# Designing a minibinder for CcmK4

The target is the bacterial carboxysome shell protein CcmK4: MSQQAIGSLETKGFPPILAAADAMVKAGRITIVSYMRAGSARFAVNIRGDVSEVKTAMDAGIEAAKNTPGGTLETWVIIPRPHENVEAVFPIGFGPEVEQYRLSAEGTGSGRR

The starting binder is: MSLKEILEKLEEIERSERIDFTKLFKVLVAMVESEEFRDDQERVVIFMAMDFVKEENGGDDHFRFVVQFLKKLIKRKAQ

Structure prediction before any mutation:
């Protein structure tokens, strides 16, 4: 089993973060583990997965953010072999805002839990 | 609601001089309730759009971006 890598990507402006998230989930077998909104129209997405999948997804996300008008790519980082100290700095796990909106959908017909 | 019906509603919203964010939010809810969007990670992307539209902090150009983005996503699913 390969060690789970971390990817983090931050933009100013919403359009580039949405495009980046879509590109990342299409390009690699990764999990979006958090989505964060900050003041001054800053947005961040954190992903996890096998290191090769995270690298592939981050490459796609960076390109999508750069090519999407309506904001700027601010920063990104890939941590291929995170240690426990890195986990204390990066929030690992679904953020409450994403979970809130997953639960806000009225009983979907999807059948997924 | 079918993917075709969702696309038609997005096109209707796009034709307005200003994006009706209430109508846009309802379309996003329909998407997340659709059988076509069952993948958890794909749904996170839709939830990100829902969160942005619900906050009403964006200008019309950002809401138009969301509409255009969703149209592309629907067309991709229909292939």
């Amino acid at each position: 089993m390969s060690q789970q890598a971390i990817g983090s990507l931050e933009t100013k402006g919403f359009p580039p973060i949405l495009a980046a998230a879509d590109a990342m989930v299409k390009a690699g077998r990764i999990t979006i583990v958090s989505y964060m909104r900050a003041g001054s129209a800053r947005f961040a997405v954190n992903i996890r997965g096998d290191v090769s999948e995270v690298k592939t997804a981050m490459d796609a996300g960076i390109e999508a953010a750069k090519n999407t008008p309506g904001g700027t790519l601010e920063t990104w980082v890939i941590i291929p072999r995170p240690h426990e100290n890195v986990e204390a700095v990066f929030p690992i796990g679904f953020g409450p805002e994403v979970e809130q909106y997953r639960l806000s959908a009225e009983g979907t017909g999807s059948g997924r839990r | 609601m079918s993917l075709k019906e969702i696309l038609e509603k997005l096109e209707e919203i796009e034709r307005s001089e200003r994006i009706d964010f209430t109508k846009l939010f309802k379309v996003l809810v329909a998407m997340v309730e659709s059988e076509e969007f069952r993948d958890d990670q794909e749904r996170v992307v839709i939830f990100m759009a829902m969160d942005f539209v619900k906050e009403e902090n964006g200008g019309d150009d950002h809401f138009r971006f969301v509409v255009q983005f969703l149209k592309k996503l629907i067309k991709r699913k229909a292939q």

All structures and binding changes here are predicted, not measured.

1. Problem: Binder residues Thr22 and Lys72 make no steady target contact. How should a candidate with Thr22 to Asp and Lys72 to Arg rank against the parent sequence, initially the starting binder? Solution: About level in predicted binding, so the parent stays. Neither new side chain engages the target, which probably explains the indifference.

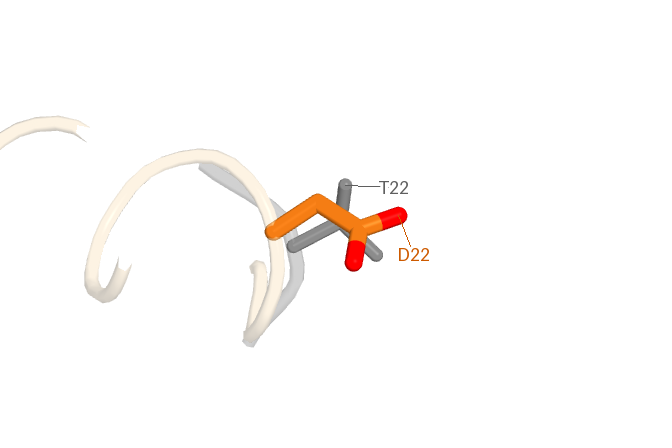
Thr22 to Asp, with no target residue near enough to draw; close-ups show old side chains gray, new ones orange and target residues blue. Each close-up shows one of several predicted models, with close polar atoms joined by dashes; the description keeps to bonds found in a majority of the models.

2. Problem: Binder Gln41 touches target Val25 and Thr31 and hydrogen-bonds to the Ile32 backbone, while binder Phe69 rests on target Leu18 and Asp22. With Gln41 to Glu and Phe69 to Met, does predicted binding drop? Solution: Yes, sharply. Met69 keeps its neighbors and adds target Ala19, but Glu41 loses the hydrogen bond. A carboxylate cannot donate one as an amide does, which may contribute.

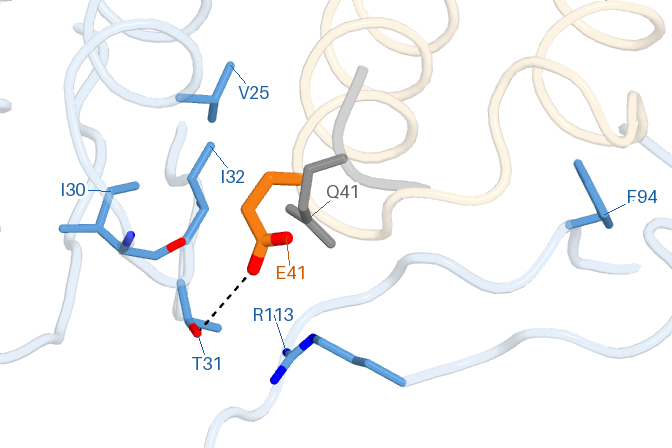
Gln41 to Glu, with target Val25, Thr31 and Ile32.

3. Problem: Binder Asp51 forms a salt bridge with target Arg37, and binder Lys54 has no steady partner. Would binding suffer with Asp51 to Asn and Lys54 to Glu? Solution: Yes, it is predicted to. Asn51 touches target Tyr35 instead, and Glu54 stays unengaged. The lost charge pair is a plausible cause.

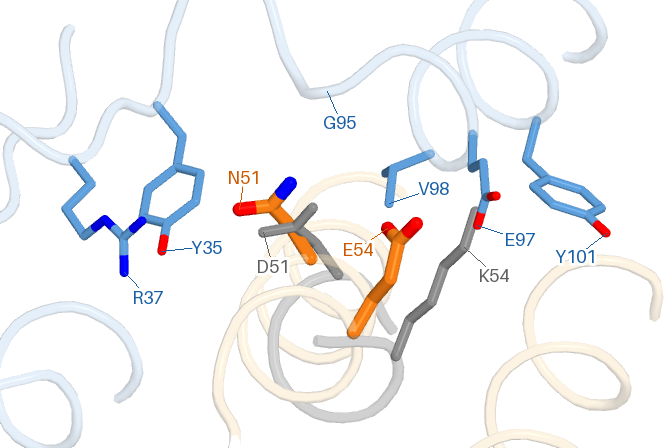
Asp51 to Asn and Lys54 to Glu, with target Tyr35, Arg37 and Glu97.

4. Problem: Binder Glu33 has no steady contact, while Phe47 lies against target Tyr101 and Arg102. Is binding preserved, improved or reduced after Glu33 to Val and Phe47 to Tyr? Solution: Greatly reduced, in the prediction. Tyr47 adds target Val98 and a hydrogen bond to the Tyr101 backbone, and Val33 gains nothing. These contacts do not explain the loss.

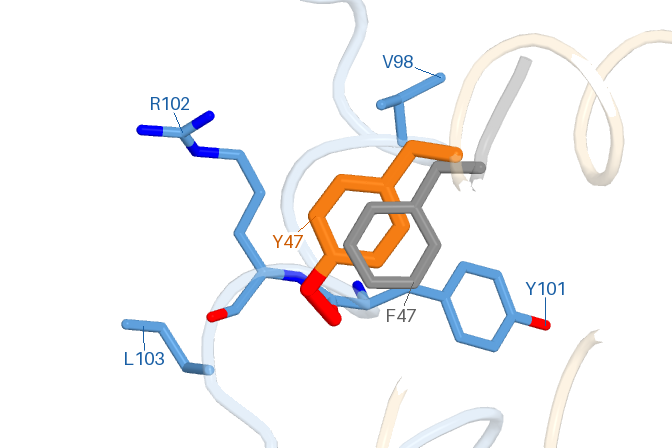
Phe47 to Tyr, with target Val98, Tyr101 and Arg102.

5. Problem: Binder Lys9 has no steady contact, and Gln41 bonds to the target's Ile32 backbone. Are Lys9 to Val and Gln41 to Asn together affinity-enhancing, affinity-reducing or neutral? Solution: Affinity-enhancing, as modelled, and both swaps enter the parent sequence. Val9 remains unengaged, while Asn41 hydrogen-bonds to the backbones of both target Ile30 and Ile32. The shorter amide may suit this stretch better, though neither swap is tested alone.

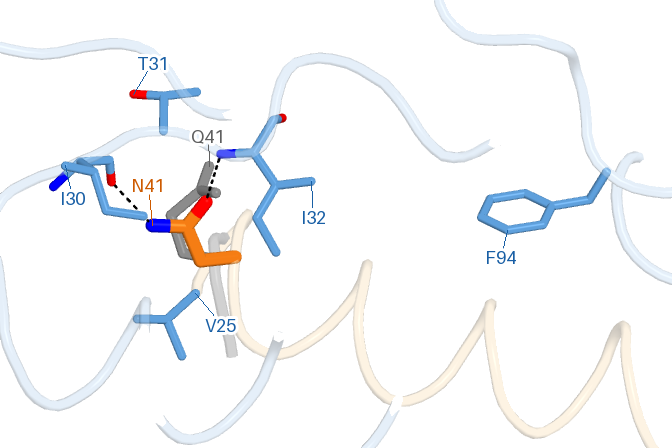
Gln41 to Asn, with target Val25, Ile30 and Ile32.

6. Problem: Binder Phe65 sits on target Pro15, Leu18 and Thr68, and binder Val66 on target Phe14. What is the expected outcome of Phe65 to Trp with Val66 to Tyr? Solution: Probably much weaker binding. Trp65 adds target Ala19 and Tyr66 adds Leu18, but the binder shifts and loses contacts with target Phe94 and Tyr101. The enlarged pair may be too bulky.

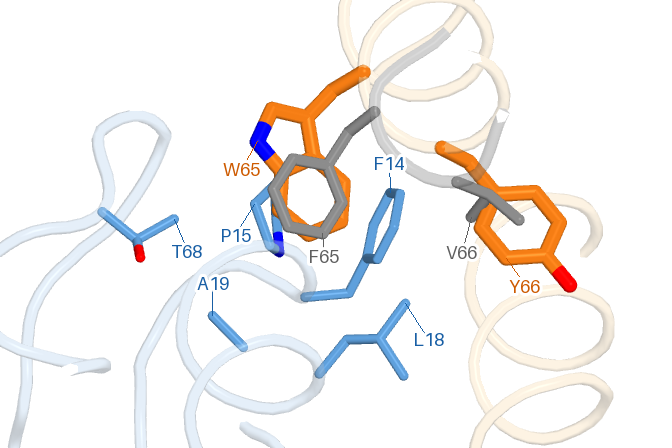
Phe65 to Trp and Val66 to Tyr, with target Phe14, Pro15 and Leu18.

7. Problem: Binder Arg43 grazes target Ala105, and binder Phe52 meets target Phe14. Where should Arg43 to Phe with Phe52 to Tyr rank against the parent? Solution: Far below it in predicted binding. Tyr52 adds target Phe43. The binder's new Phe43 reaches target Val98, Tyr101 and Arg102, while binder Phe47 loses target Phe94 and Arg102, so the two rings may compete for one surface.

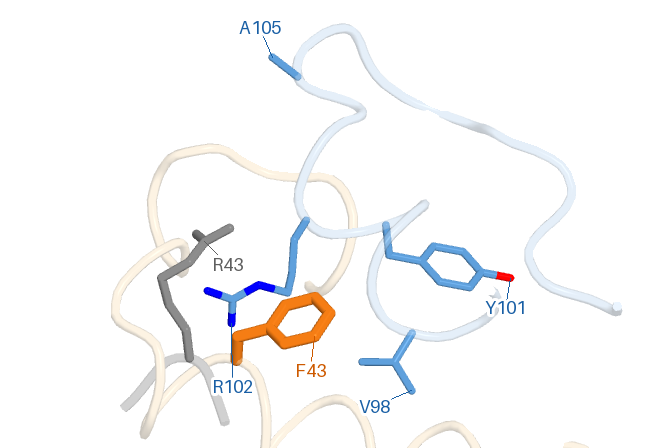
Arg43 to Phe, with target Val98, Tyr101, Arg102 and Ala105.

8. Problem: Binder Met48 nestles among target Ile17, Leu18, Ala21, Tyr35, Val45 and Phe94. Binder Asp51 now holds target Arg37, Phe94 and the Gly95 backbone. Does computed binding drop with Met48 to Val and Asp51 to Met? Solution: Yes, steeply, and the binder shifts position. Val48 touches only target Phe14 and Tyr35, and Met51 merely brushes Tyr35. An underfilled pocket and a missing salt bridge probably both matter.

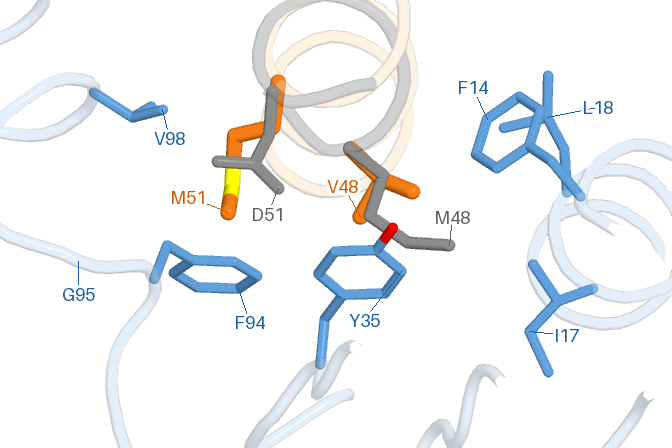
Met48 to Val and Asp51 to Met, with target Phe14, Tyr35 and Phe94.

9. Problem: Binder Met48 fills that hydrophobic pocket, while Leu73 just reaches target Asp22. Would binding suffer with Met48 to Ile and Leu73 to His? Solution: Yes, the prediction is weaker. His73 hydrogen-bonds to target Lys26, but Ile48, though gaining target Phe14, loses Ile17, Ala21 and Val45. A branched chain seems unable to match methionine's reach.

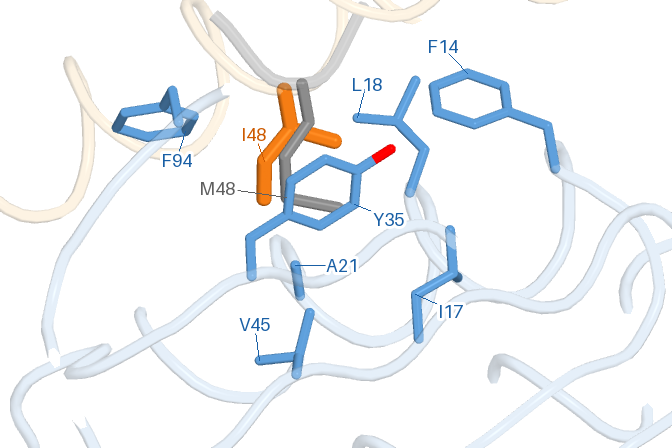
Met48 to Ile, with target Phe14, Ile17, Ala21 and Val45.

10. Problem: Binder Val45 touches target Ala21, and binder Phe65 covers target Pro15, Leu18 and Thr68. Do Val45 to Tyr and Phe65 to Gln preserve, improve or reduce binding? Solution: They reduce predicted binding greatly. Tyr45 spreads onto target Leu18, Asp22 and Val25, hydrogen-bonding to Asp22. Gln65 bonds to the target's Pro69 backbone but abandons Leu18 and Thr68. Crowding at 45 or the lost ring at 65 could be responsible.

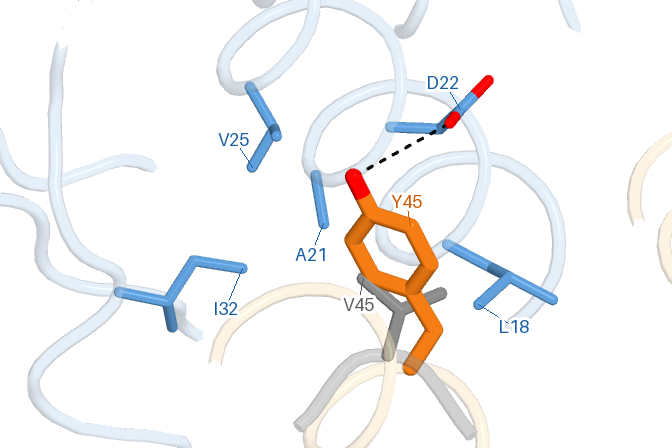
Val45 to Tyr, with target Leu18, Ala21, Asp22 and Val25.

11. Problem: Binder Glu56, in a loop, touches target Phe43 and pairs with Arg37, while binder Phe69 lies on target Leu18 and Asp22. How would you classify the affinity effect of Glu56 to Tyr with Phe69 to Trp? Solution: Affinity-reducing, as computed. Trp69 adds a hydrogen bond to target Asp22, but Tyr56 has no steady partner. The lost salt bridge may outweigh that gain.

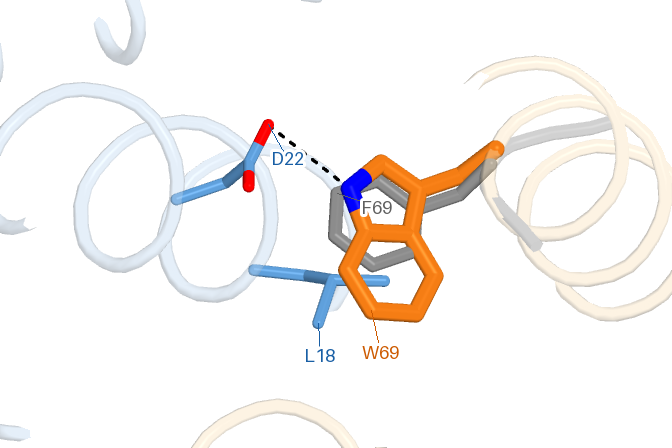
Phe69 to Trp, with target Leu18 and Asp22.

12. Problem: Binder His62 touches target Pro15, and binder Val66 touches target Phe14. What should we expect from His62 to Gln with Val66 to Ile? Solution: Probably improved binding, and both swaps join the parent sequence. Each keeps its partner, while binder Arg43 settles on target Ala105 and binder Phe52 on target Phe43. Slightly more hydrophobic bulk at 66 may improve the fit, but the credit belongs to the pair.

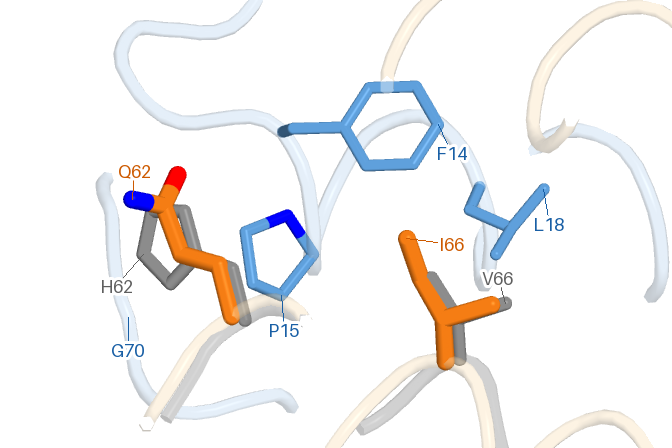
His62 to Gln and Val66 to Ile, with target Phe14 and Pro15.

13. Problem: Binder Phe47 contacts target Phe94, Val98, Tyr101 and Arg102, and binder Leu73 skims target Asp22. How should Phe47 to Gln with Leu73 to Ile rank? Solution: Below the parent in predicted binding. Gln47 only grazes target Tyr35, Ile73 has no steady contact, and binder Phe25 and Val29 leave target Tyr101. This largely nonpolar patch seems to favor a plain phenyl ring.

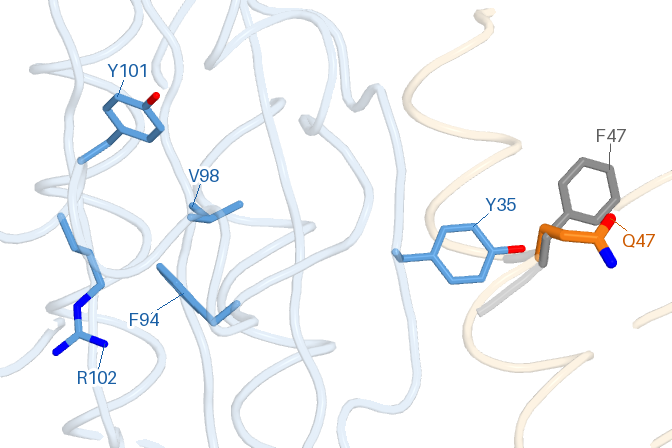
Phe47 to Gln, with target Phe94, Val98, Tyr101 and Arg102.

14. Problem: Binder Ser16 and Lys75 lack steady target contacts. Does predicted binding drop with Ser16 to Ala and Lys75 to Arg? Solution: No, it holds about steady, and the parent stays. Both mild swaps remain outside the interface, so they probably matter little.

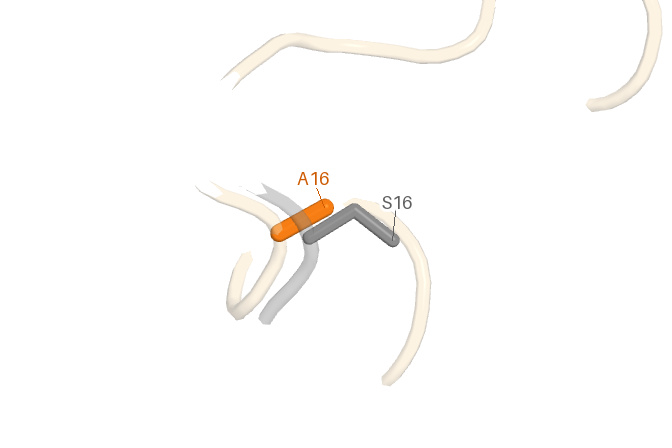
Ser16 to Ala, with no target residue near enough to draw.

15. Problem: Binder Ala30 has no steady contact, while Phe52 touches target Phe14 and Phe43. Would binding suffer with Ala30 to Gln and Phe52 to Ile? Solution: Yes, according to the prediction. Gln30 stays unengaged and Ile52 keeps both partners, but binder Lys54 loses its salt bridge to target Glu97. Isoleucine may fit those two target rings less well than phenylalanine does.

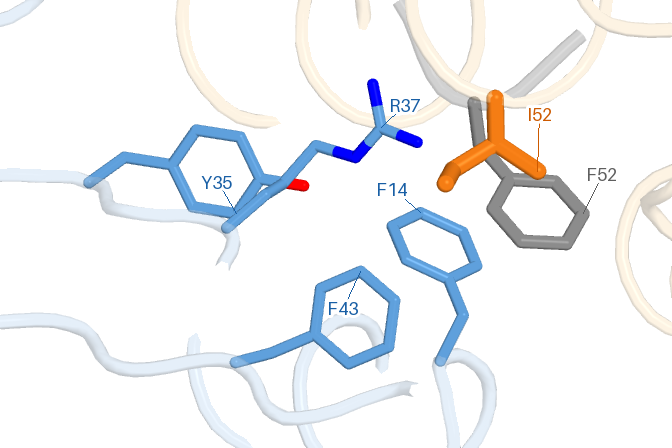
Phe52 to Ile, with target Phe14 and Phe43.

16. Problem: Binder Asp40 has no steady partner, and Phe65 rests on target Pro15, Leu18 and Thr68. Is binding preserved, improved or reduced by Asp40 to Glu with Phe65 to Trp? Solution: Roughly preserved, as modelled, so the parent stays. Glu40 remains unengaged, and Trp65 adds target Ala19. Its tolerance here suggests that candidate 6 suffered from Tyr66 or the combined bulk, although the parent has since changed.

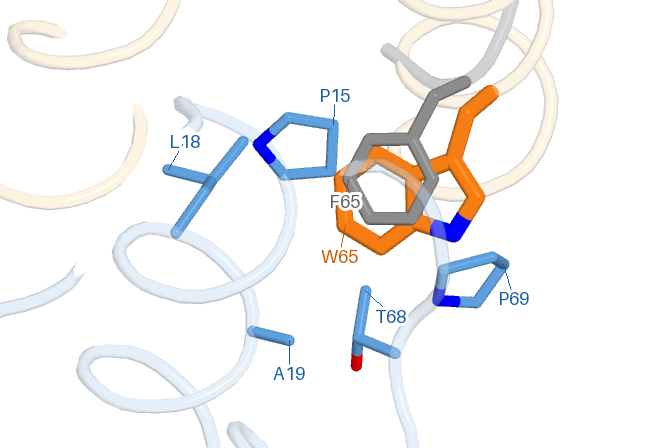
Phe65 to Trp, with target Pro15, Leu18, Ala19 and Thr68.

17. Problem: Binder Asp51 pairs with target Arg37, and binder Phe65 covers the target's Pro15 patch. Do Asp51 to Arg and Phe65 to Ile enhance affinity, reduce it or leave it alone? Solution: They strongly reduce predicted affinity. Arg51 bonds to the target's Gly93 backbone but loses Arg37 and Gly95, while Ile65 trades target Leu18 and Thr68 for Pro69. Charge reversal and the missing ring are both plausible causes.

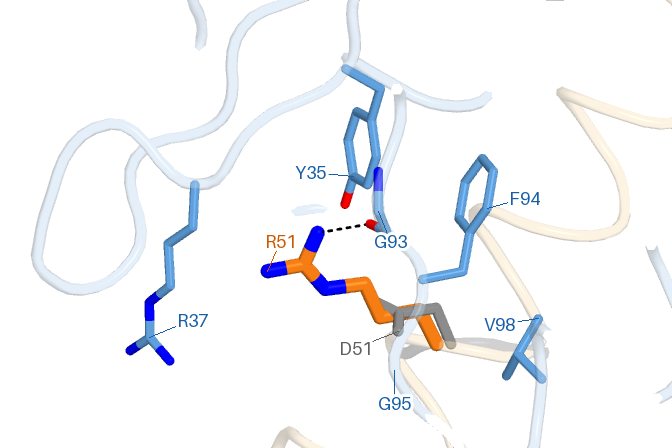
Asp51 to Arg, with target Arg37, Gly93, Phe94 and Gly95.

18. Problem: Binder Met48 occupies the hydrophobic pocket, and Asp51 holds target Arg37, Phe94 and Gly95. What is expected from Met48 to Lys with Asp51 to Gly? Solution: Probably far weaker binding. No reliable bound arrangement emerges, so new contacts cannot be assigned. Burying a charge while deleting a salt bridge would likely be costly.

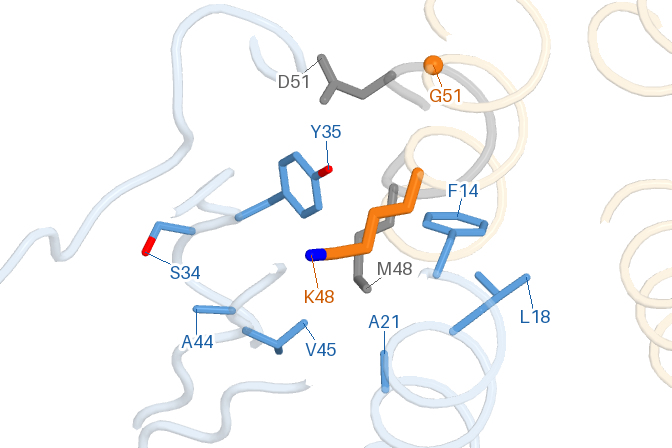
Met48 to Lys and Asp51 to Gly, with target Leu18, Ala21 and Tyr35.

The best design is candidate 12, carrying Lys9 to Val, Gln41 to Asn, His62 to Gln and Val66 to Ile. It has a confidently modelled interface and better predicted binding than the start.

Its sequence is: MSLKEILEVLEEIERSERIDFTKLFKVLVAMVESEEFRDDNERVVIFMAMDFVKEENGGDDQFRFIVQFLKKLIKRKAQ

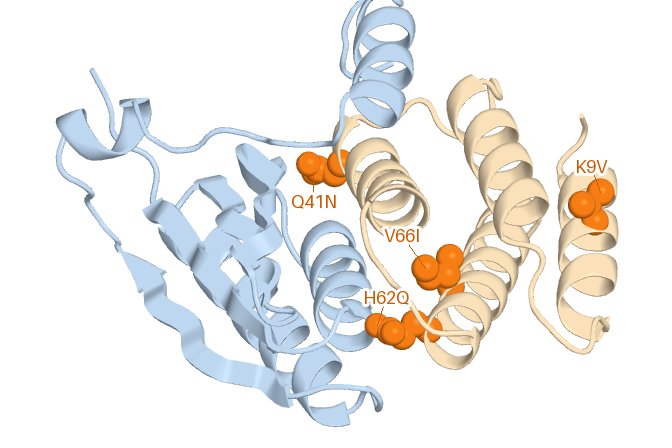
The final complex, with the target pale blue, the binder pale orange and side chains changed from the start as orange spheres.

What does CcmK4 want from a binder? Because the swaps come in pairs, single-position preferences are inferences. On the binder's third helix, the predictions favor a long, unbranched hydrophobic Met48 in the pocket around target Leu18 and Tyr35, and an acidic Asp51 against target Arg37, supported by loop residue Glu56. They favor a short amide at 41 for the target's Ile30 and Ile32 backbone, Phe47 against target Phe94 and Tyr101, and Phe52 against target Phe14 and Phe43.

On the fourth helix, they favor an aromatic ring at 65 over target Pro15 and Leu18, Phe69 beside it, and Gln62 together with a modest aliphatic Ile66. They disfavor branching or charge at 48, losing the acid at 51 or 56, and an acid at 41. Extra contacts are no guarantee either: every candidate with tyrosine at 45, 47, 52 or 66 gains contacts there yet is predicted to bind far more weakly.